# Nanobody edits against a Corynebacterium cytochrome B5

The target is cytochrome B5 from Corynebacterium, possibly a single domain: MPPNPNVGDATKLERTFTQEELSIIEDRTFTMEEVAEHNGADGKDAYVVVNDVVYDVSNIPSWVRGMHHGVKAGTDATDQFVNSTHDSKTLEKLTVVGGVEP

The starting binder is a nanobody, numbered sequentially rather than by an antibody scheme: EVQLVESGGGLVQPGGSLRLSCAASGFTSNRYTTAWFRQAPGKEREGVSGIRSSSGSTYYADSVKGRFTISSDNAKNTVYLQMNSLRPEDTAVYYCARTRSPAIPTLDESQYLYWGKGTLVTVSS

Predicted starting complex, target first:
């Protein structure tokens, strides 16, 4: 099969944000401990991190049990995204809920 | 309370050098992208150079590659732009801009929330 050019391409981590999304990232920050609380279990919402941006994936059906293609909600999925066939437009469809704090 | 203050602009002959500084205050996180933009009279503002504070990754417009170097001193909360081999077309007001998200295209001005007031660089005989 021909190789998908998106696989392994870290440049796809870059994306544009709307002004509303930029404000959300500035105004709300999460520690990774806080992100882990949103793991999709027991009725909890489901968050993932890609390139230090926190996304709510609760309403995406493939995340119903807190899992998507071997990626758990409540974790940093940056490497999995880079190694996927998805491009930055996939991220643009997700709901931004904040940024990551050290 | 959040502030970016540029300094180091001035008049310089072609072939000369200047170092611009962007001092930041009031920011509560160390995860920023900082960039320099410039605007010559009658022209659109354009991206010059950017740096991600977390990784140290740097970006340059093609017109300045090899001549300009961006760096940061996190202890001083300051980003520098070293400008060498200056040309008359580098004449512009230089602005420092910053935003939290490291995931942005670094030279896209629409992606920056915080802006300084600018410092003038004039390159002329």
């Amino acid at each position: 099969m021909p190789p998908n050019p998106n696989v392994g391409d870290a440049t796809k981590l870059e994306r544009t944000f709307t002004q509303e999304e930029l404000s959300i990232i500035e105004d709300r920050t999460f520690t990774m401990e806080e992100v882990a609380e949103h793991n999709g279990a027991d009725g909890k919402d489901a968050y993932v991190v890609v390139n230090d941006v926190v996304y709510d994936v609760s309403n995406i059906p493939s995340w119903v049990r807190g899992m998507h293609h071997g990626v758990k909600a409540g974790t940093d999925a940056t490497d999995q995204f880079v190694n996927s066939t998805h491009d930055s437009k996939t991220l643009e469809k997700l709901t931004v809920v904040g940024g990551v704090e050290p | 309370e959040v502030q970016l203050v540029e300094s180091g602009g001035g008049l310089v002959q072609p072939g000369g050098s200047l170092r611009l500084s962007c001092a930041a205050s009031g920011f509560t996180s160390n995860r920023y992208t900082t960039a320099w933009f410039r605007q010559a009279p009658g022209k659109e503002r354009e991206g010059v150079s950017g740096i991600r504070s977390s990784s140290g990754s740097t970006y340059y417009a093609d017109s300045v590659k090899g001549r300009f170097t961006i760096s940061s001193d996190n202890a001083k909360n300051t980003v520098y732009l070293q400008m060498n081999s200056l040309r008359p077309e580098d004449t512009a007001v230089y602005y420092c801009a910053r935003t939290r998200s490291p995931a942005i295209p670094t030279l896209d001005e629409s992606q920056y929330l915080y802006w300084g007031k600018g410092t003038l660089v004039t390159v002329s005989s």

The site on the target combines a loop running from Glu14 to Phe17, helical residues Gln19, Leu22, Ile25 and Glu26, and nearby Thr29, Asn51, Asp52, Glu101 and Pro102. It offers hydrophobic side chains amid several acids.

All structures and outcomes here are computed, not measured. Edits always refer to the binder, and each mutant is made from and compared with the best design so far, called the template.

## The target helix and loop

Problem: Leu113, in CDR3, packs against target Leu22 and Glu26. What does p.Leu113Gln do?

Solution: The predicted effect is negative, so the template stays. Gln113 only grazes target Glu26, and binder Pro105 loses target Thr16. The polar amide probably gives up packing without gaining a bond in return.

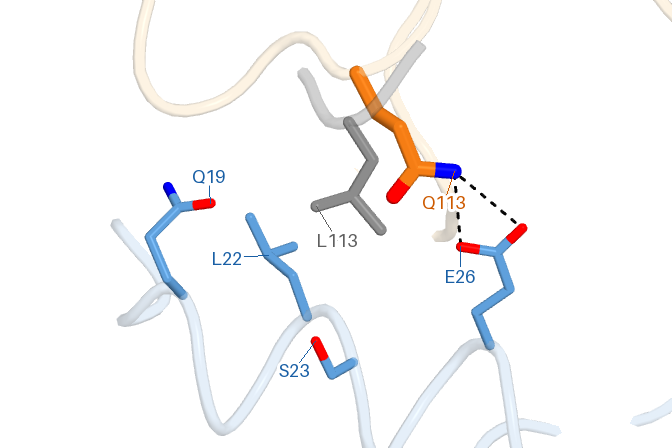
The p.Leu113Gln edit near target Leu22 and Glu26, with the old side chain gray, the new one orange and target residues blue. Only one of the repeated predictions is pictured each time, with dashes for its possible hydrogen bonds; the discussion ignores those that don't recur across predictions.

Problem: In CDR3, Ser101 touches target Ile25, and Pro105 touches target Arg15 and Thr16. Ala103 rests on target Phe17 and Asn51 and shares a backbone hydrogen bond with Arg15. What follows from p.Ser101His, p.Ala103Asn and p.Pro105Arg?

Solution: The score is about level, and none is kept. His101 reaches target Phe17 and Leu22, Asn103 bonds to the target Arg15 backbone, and Arg105 meets target Thr11 and Glu14. Losses may offset these gains, including binder Ile104's contact with target Phe17.

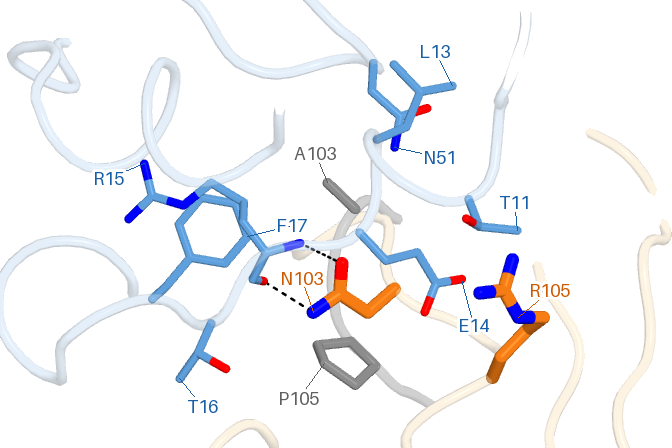
The p.Ala103Asn and p.Pro105Arg edits beside target Glu14, Arg15 and Phe17.

## CDR1 and the acidic edge

Problem: Arg31 forms a salt bridge with target Asp52 and packs on target Pro102. How does p.Arg31Lys compare?

Solution: Predicted binding is essentially unchanged, and the template stands. Lys31 preserves both interactions, suggesting that either long, positive side chain serves.

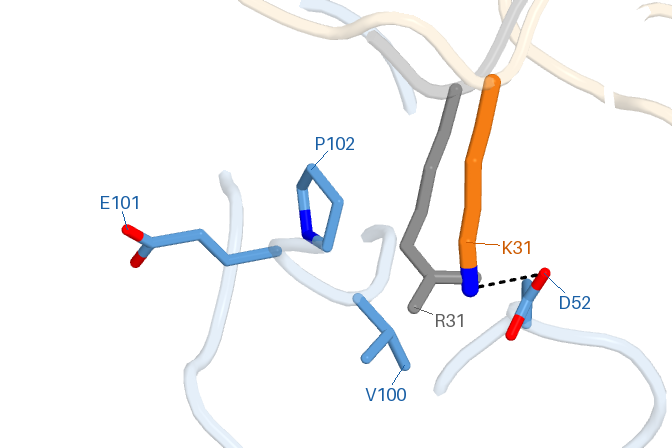
The p.Arg31Lys edit beside target Asp52 and Pro102.

Problem: Ser29 hydrogen-bonds to target Glu101. What happens with p.Ser29Leu?

Solution: This mutant is far less likely to bind, by the model, and is dropped. No reliable pose emerges. Leucine lacks the bonding hydroxyl, and its bulk may also disturb CDR1.

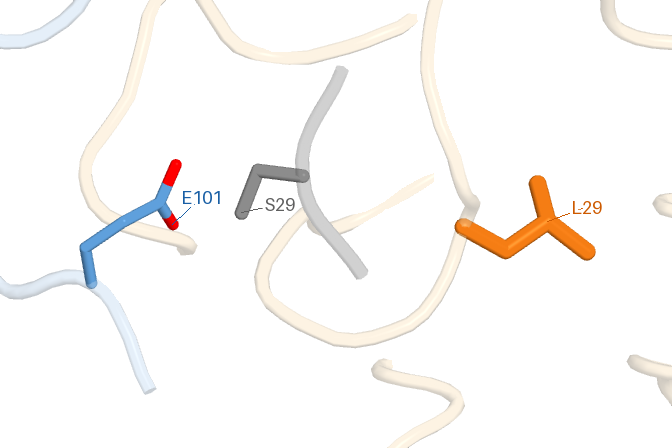
The p.Ser29Leu edit, overlaid on the template's pose, near target Glu101.

## CDR3 and the center of the site

Problem: Binder Pro102 lies against target Asp52. What is the effect of p.Pro102Leu?

Solution: The modelled interface improves, and this becomes the template. Leu102 packs on target Phe17 and Ile25, although binder Arg100 loses its salt bridge to target Glu26. Covering hydrophobic surface plausibly helps, as may freeing the backbone from proline's ring.

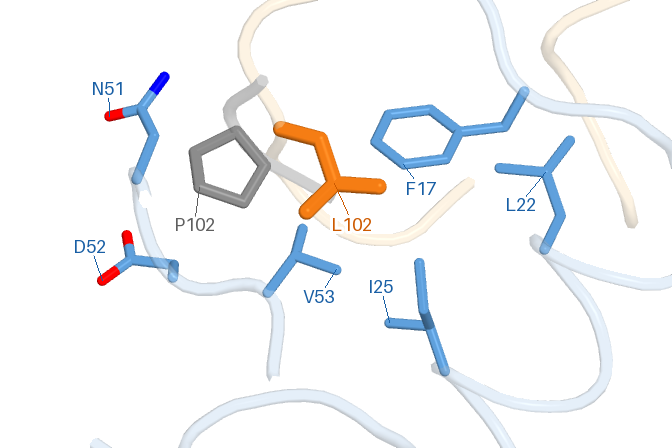
The p.Pro102Leu edit among target Phe17, Ile25 and Asp52.

Problem: Thr99 only brushes target Leu22. How does p.Thr99Arg fare?

Solution: It is far inferior by the score and is discarded. The model cannot place the binder with confidence, so no contacts explain the result. A long, charged side chain may not fit at the base of CDR3.

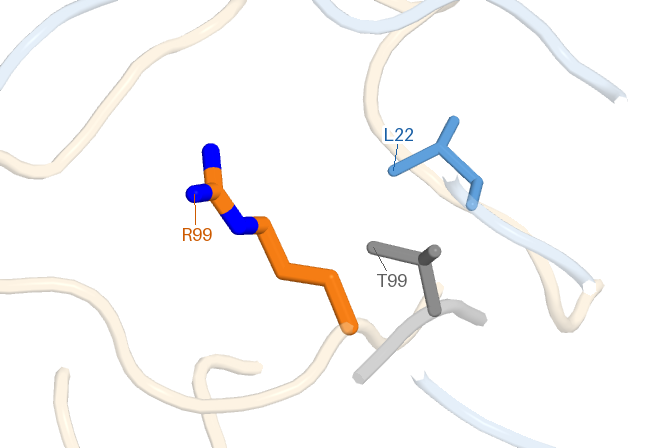
The p.Thr99Arg edit near target Leu22.

Problem: Tyr59, in CDR2, has no stable contact. Leu102 touches target Phe17 and Ile25, and Pro105 touches target Glu14 and Thr16. What comes of p.Tyr59Gln, p.Leu102Arg and p.Pro105Lys?

Solution: The mutant is predicted to bind more tightly, and all three edits enter the template. Arg102 forms a salt bridge with target Asp52, Lys105 packs on target Glu14 and Arg15, and Gln59 grazes Glu14. Binder Arg52 also gains a salt bridge to target Glu14. Charge matching is a plausible cause, but no single edit can be credited.

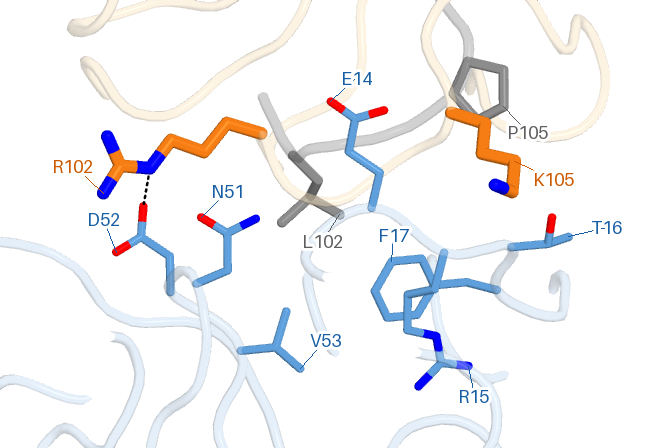
The p.Leu102Arg and p.Pro105Lys edits near target Glu14, Arg15 and Asp52.

Problem: Thr28, in CDR1, makes no lasting contact. Arg100 hydrogen-bonds to target Thr29 and the backbone of Ile25 and Glu26, while Leu113 packs on target Leu22 and Glu26. What do p.Thr28Phe, p.Arg100Ser and p.Leu113Trp do?

Solution: The modelled interface deteriorates sharply, so the template stays. Phe28 finds no partner, Ser100 bonds only to target Glu26, and Trp113 adds target Ser23. Binder Arg31 and Arg102 lose packing on target Pro102 and Asp52, respectively. That loosening may matter, but the responsible edit is unclear.

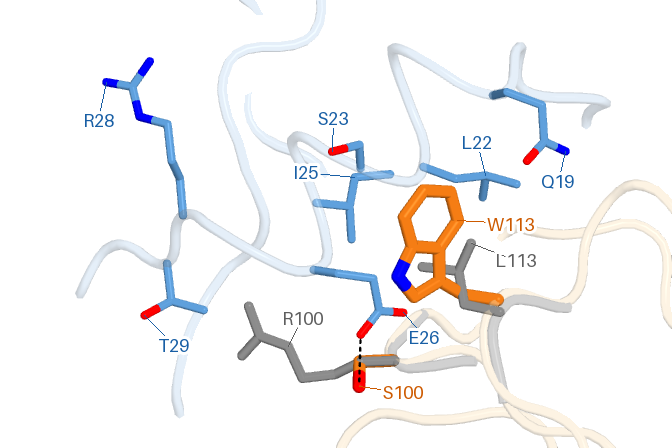
The p.Arg100Ser and p.Leu113Trp edits near target Leu22, Glu26 and Thr29.

Problem: With Arg100 still bonded to target Ile25, Glu26 and Thr29, what does p.Arg100Gln do alone?

Solution: The predicted effect is neutral, and arginine remains. Gln100 packs on target Glu26 without those hydrogen bonds, so they and the charge appear dispensable.

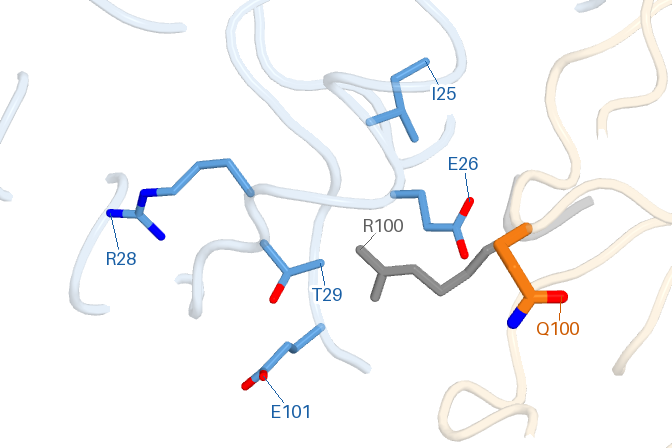
The p.Arg100Gln edit beside target Ile25, Glu26 and Thr29.

Problem: Ile104 packs against target Phe17. What results from p.Ile104Tyr?

Solution: Binding is far less likely, by the model, and the edit is rejected. The binder has no dependable pose. Tyrosine's ring and hydroxyl may be too large or too polar for this spot.

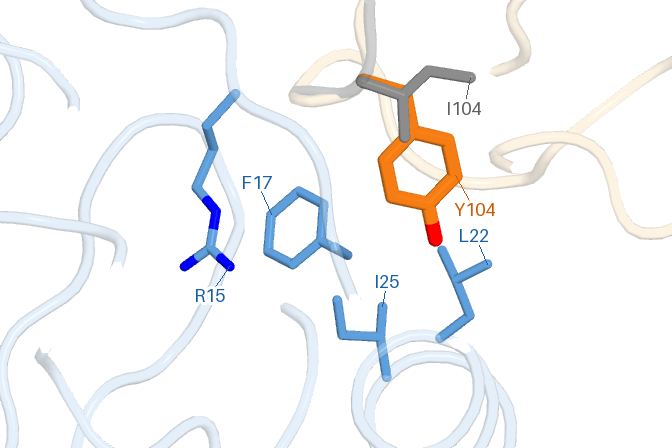
The p.Ile104Tyr edit near target Phe17 and Leu22.

Problem: Arg102 pairs with target Asp52, Ala103 contacts target Arg15, Phe17 and Asn51, and Glu109 has no steady partner. How do p.Arg102Ala, p.Ala103Val and p.Glu109Asp fare?

Solution: The predicted effect is strongly negative, and none is retained. Ala102 merely skims target Asn51, Val103 skims target Phe17, and Asp109 stays unengaged. Losing the salt bridge and the backbone bond to target Arg15 probably hurts, though their shares cannot be separated.

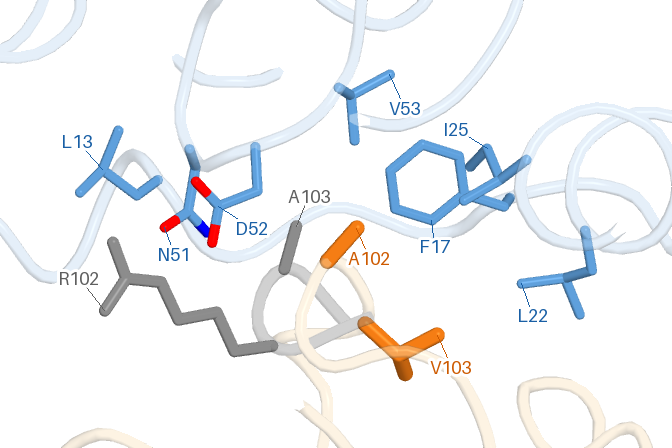
The p.Arg102Ala and p.Ala103Val edits near target Phe17, Asn51 and Asp52.

## Around target Glu14 and Arg15

Problem: Binder Arg52, in CDR2, packs on target Glu14 and forms a salt bridge with it. What does p.Arg52Lys change?

Solution: The mutant is superior by the score and becomes the template. Lys52 keeps the salt bridge but not the packing, and binder Arg102 loses packing on target Asp52. The contacts do not explain the gain.

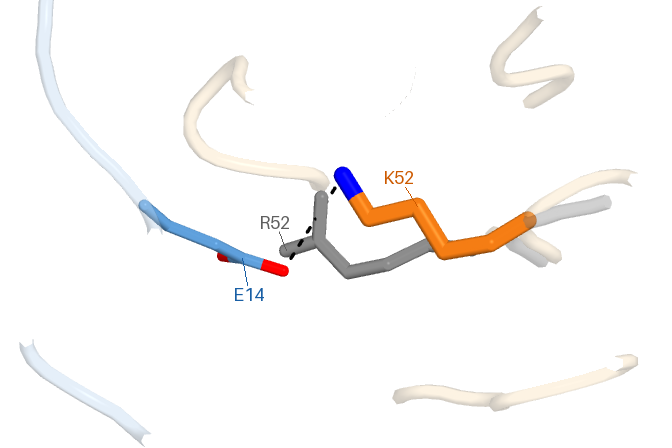
The p.Arg52Lys edit beside target Glu14.

Problem: Ala103 sits on target Phe17 and Asn51, its backbone bonded to target Arg15. What follows from p.Ala103Gln?

Solution: Predicted binding is much weaker, so alanine stays. Gln103 keeps those contacts, adds target Val53, and hydrogen-bonds to target Tyr55 and the Val50 backbone. However, binder Lys105 loses target Glu14 and its backbone bond to Arg15. The long side chain may shift the loop, or bury its amide at a cost the new bonds do not repay.

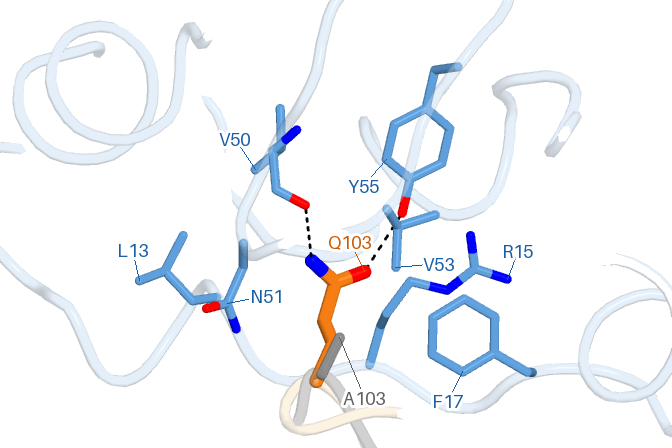
The p.Ala103Gln edit among target Arg15, Phe17, Val50 and Tyr55.

## The flanks of CDR3

Problem: Leu113 now packs only on target Leu22. How does p.Leu113Ile compare?

Solution: The modelled interface holds steady, and leucine stays. Ile113 makes the same contact, as suits a similar hydrophobic side chain.

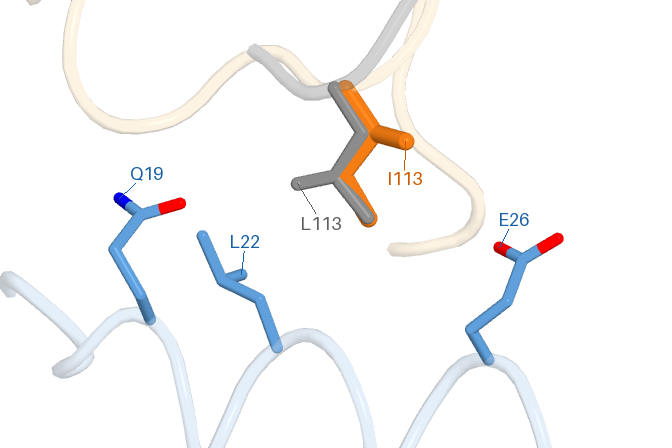
The p.Leu113Ile edit near target Leu22 and Glu26.

Problem: Asp108 scarcely reaches target Thr16. What does p.Asp108Gly do?

Solution: The mutant is about as likely to bind, by the model, and is not adopted. Gly108 has no stable contact, while binder Arg102 gains a hydrogen bond to target Asn51. The aspartate probably contributes little.

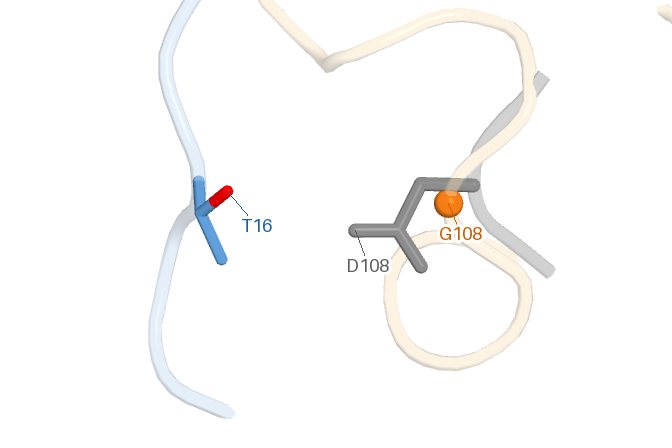
The p.Asp108Gly edit near target Thr16.

Problem: Arg100 contacts target Glu26 and Thr29, Ser101 grazes target Ile25 and Val53, and Ser110 bonds through its backbone to target Gln19. What comes of p.Arg100Gln, p.Ser101Thr and p.Ser110Thr?

Solution: The score barely moves, leaving the template in place. Gln100 keeps target Glu26, Thr101 also grazes target Leu22, and Thr110 retains the backbone bond. The threonines presumably resemble serine enough to be tolerated.

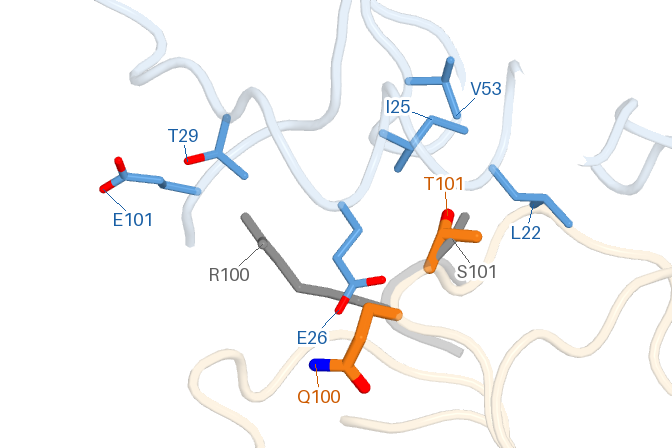
The p.Arg100Gln and p.Ser101Thr edits near target Ile25, Glu26 and Thr29.

Problem: Leu113 rests on target Leu22. What is the effect of p.Leu113Lys?

Solution: Predicted binding is much the same, and the edit is not kept. Lys113 packs on target Glu26 instead. Unlike glutamine earlier, it holds one firm contact, and its charge may suit the nearby acid.

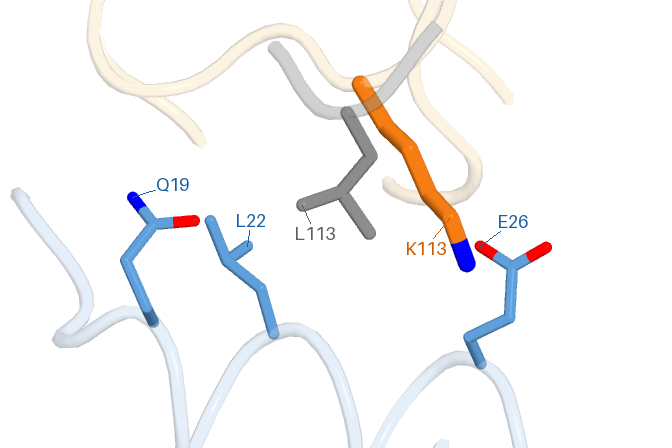
The p.Leu113Lys edit near target Leu22 and Glu26.

## The whole interface

The best design carries p.Arg52Lys, p.Tyr59Gln, p.Pro102Arg and p.Pro105Lys. It is far superior to the start by the score, with a confidently predicted interface.

Its sequence is: EVQLVESGGGLVQPGGSLRLSCAASGFTSNRYTTAWFRQAPGKEREGVSGIKSSSGSTQYADSVKGRFTISSDNAKNTVYLQMNSLRPEDTAVYYCARTRSRAIKTLDESQYLYWGKGTLVTVSS

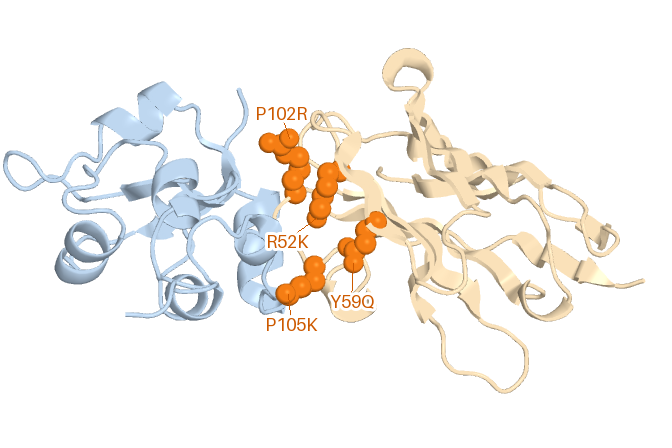
The final complex, with the target pale blue, the binder pale orange and side chains that differ from the start as orange spheres.

The predictions favor positive side chains facing the target's acids: binder Arg31 (or lysine) and Arg102 toward target Asp52, and binder Lys52 and Lys105 around target Glu14. At the center, they favor small Ala103 and aliphatic Ile104 against target Phe17, with binder residues 103 and 105 bonded backbone to backbone with target Arg15. Binder Ser29 supplies a hydroxyl to target Glu101, while binder Gln111 and Tyr114, never edited, bond to the target Phe17 backbone and to Glu26.

Binder positions 100 and 108 are more forgiving, and 113 accepts leucine, isoleucine or lysine. The predictions disfavor glutamine at 113 and, most strongly, the bulkier Leu29, Arg99, Gln103 and Tyr104, even where added bulk brings new contacts.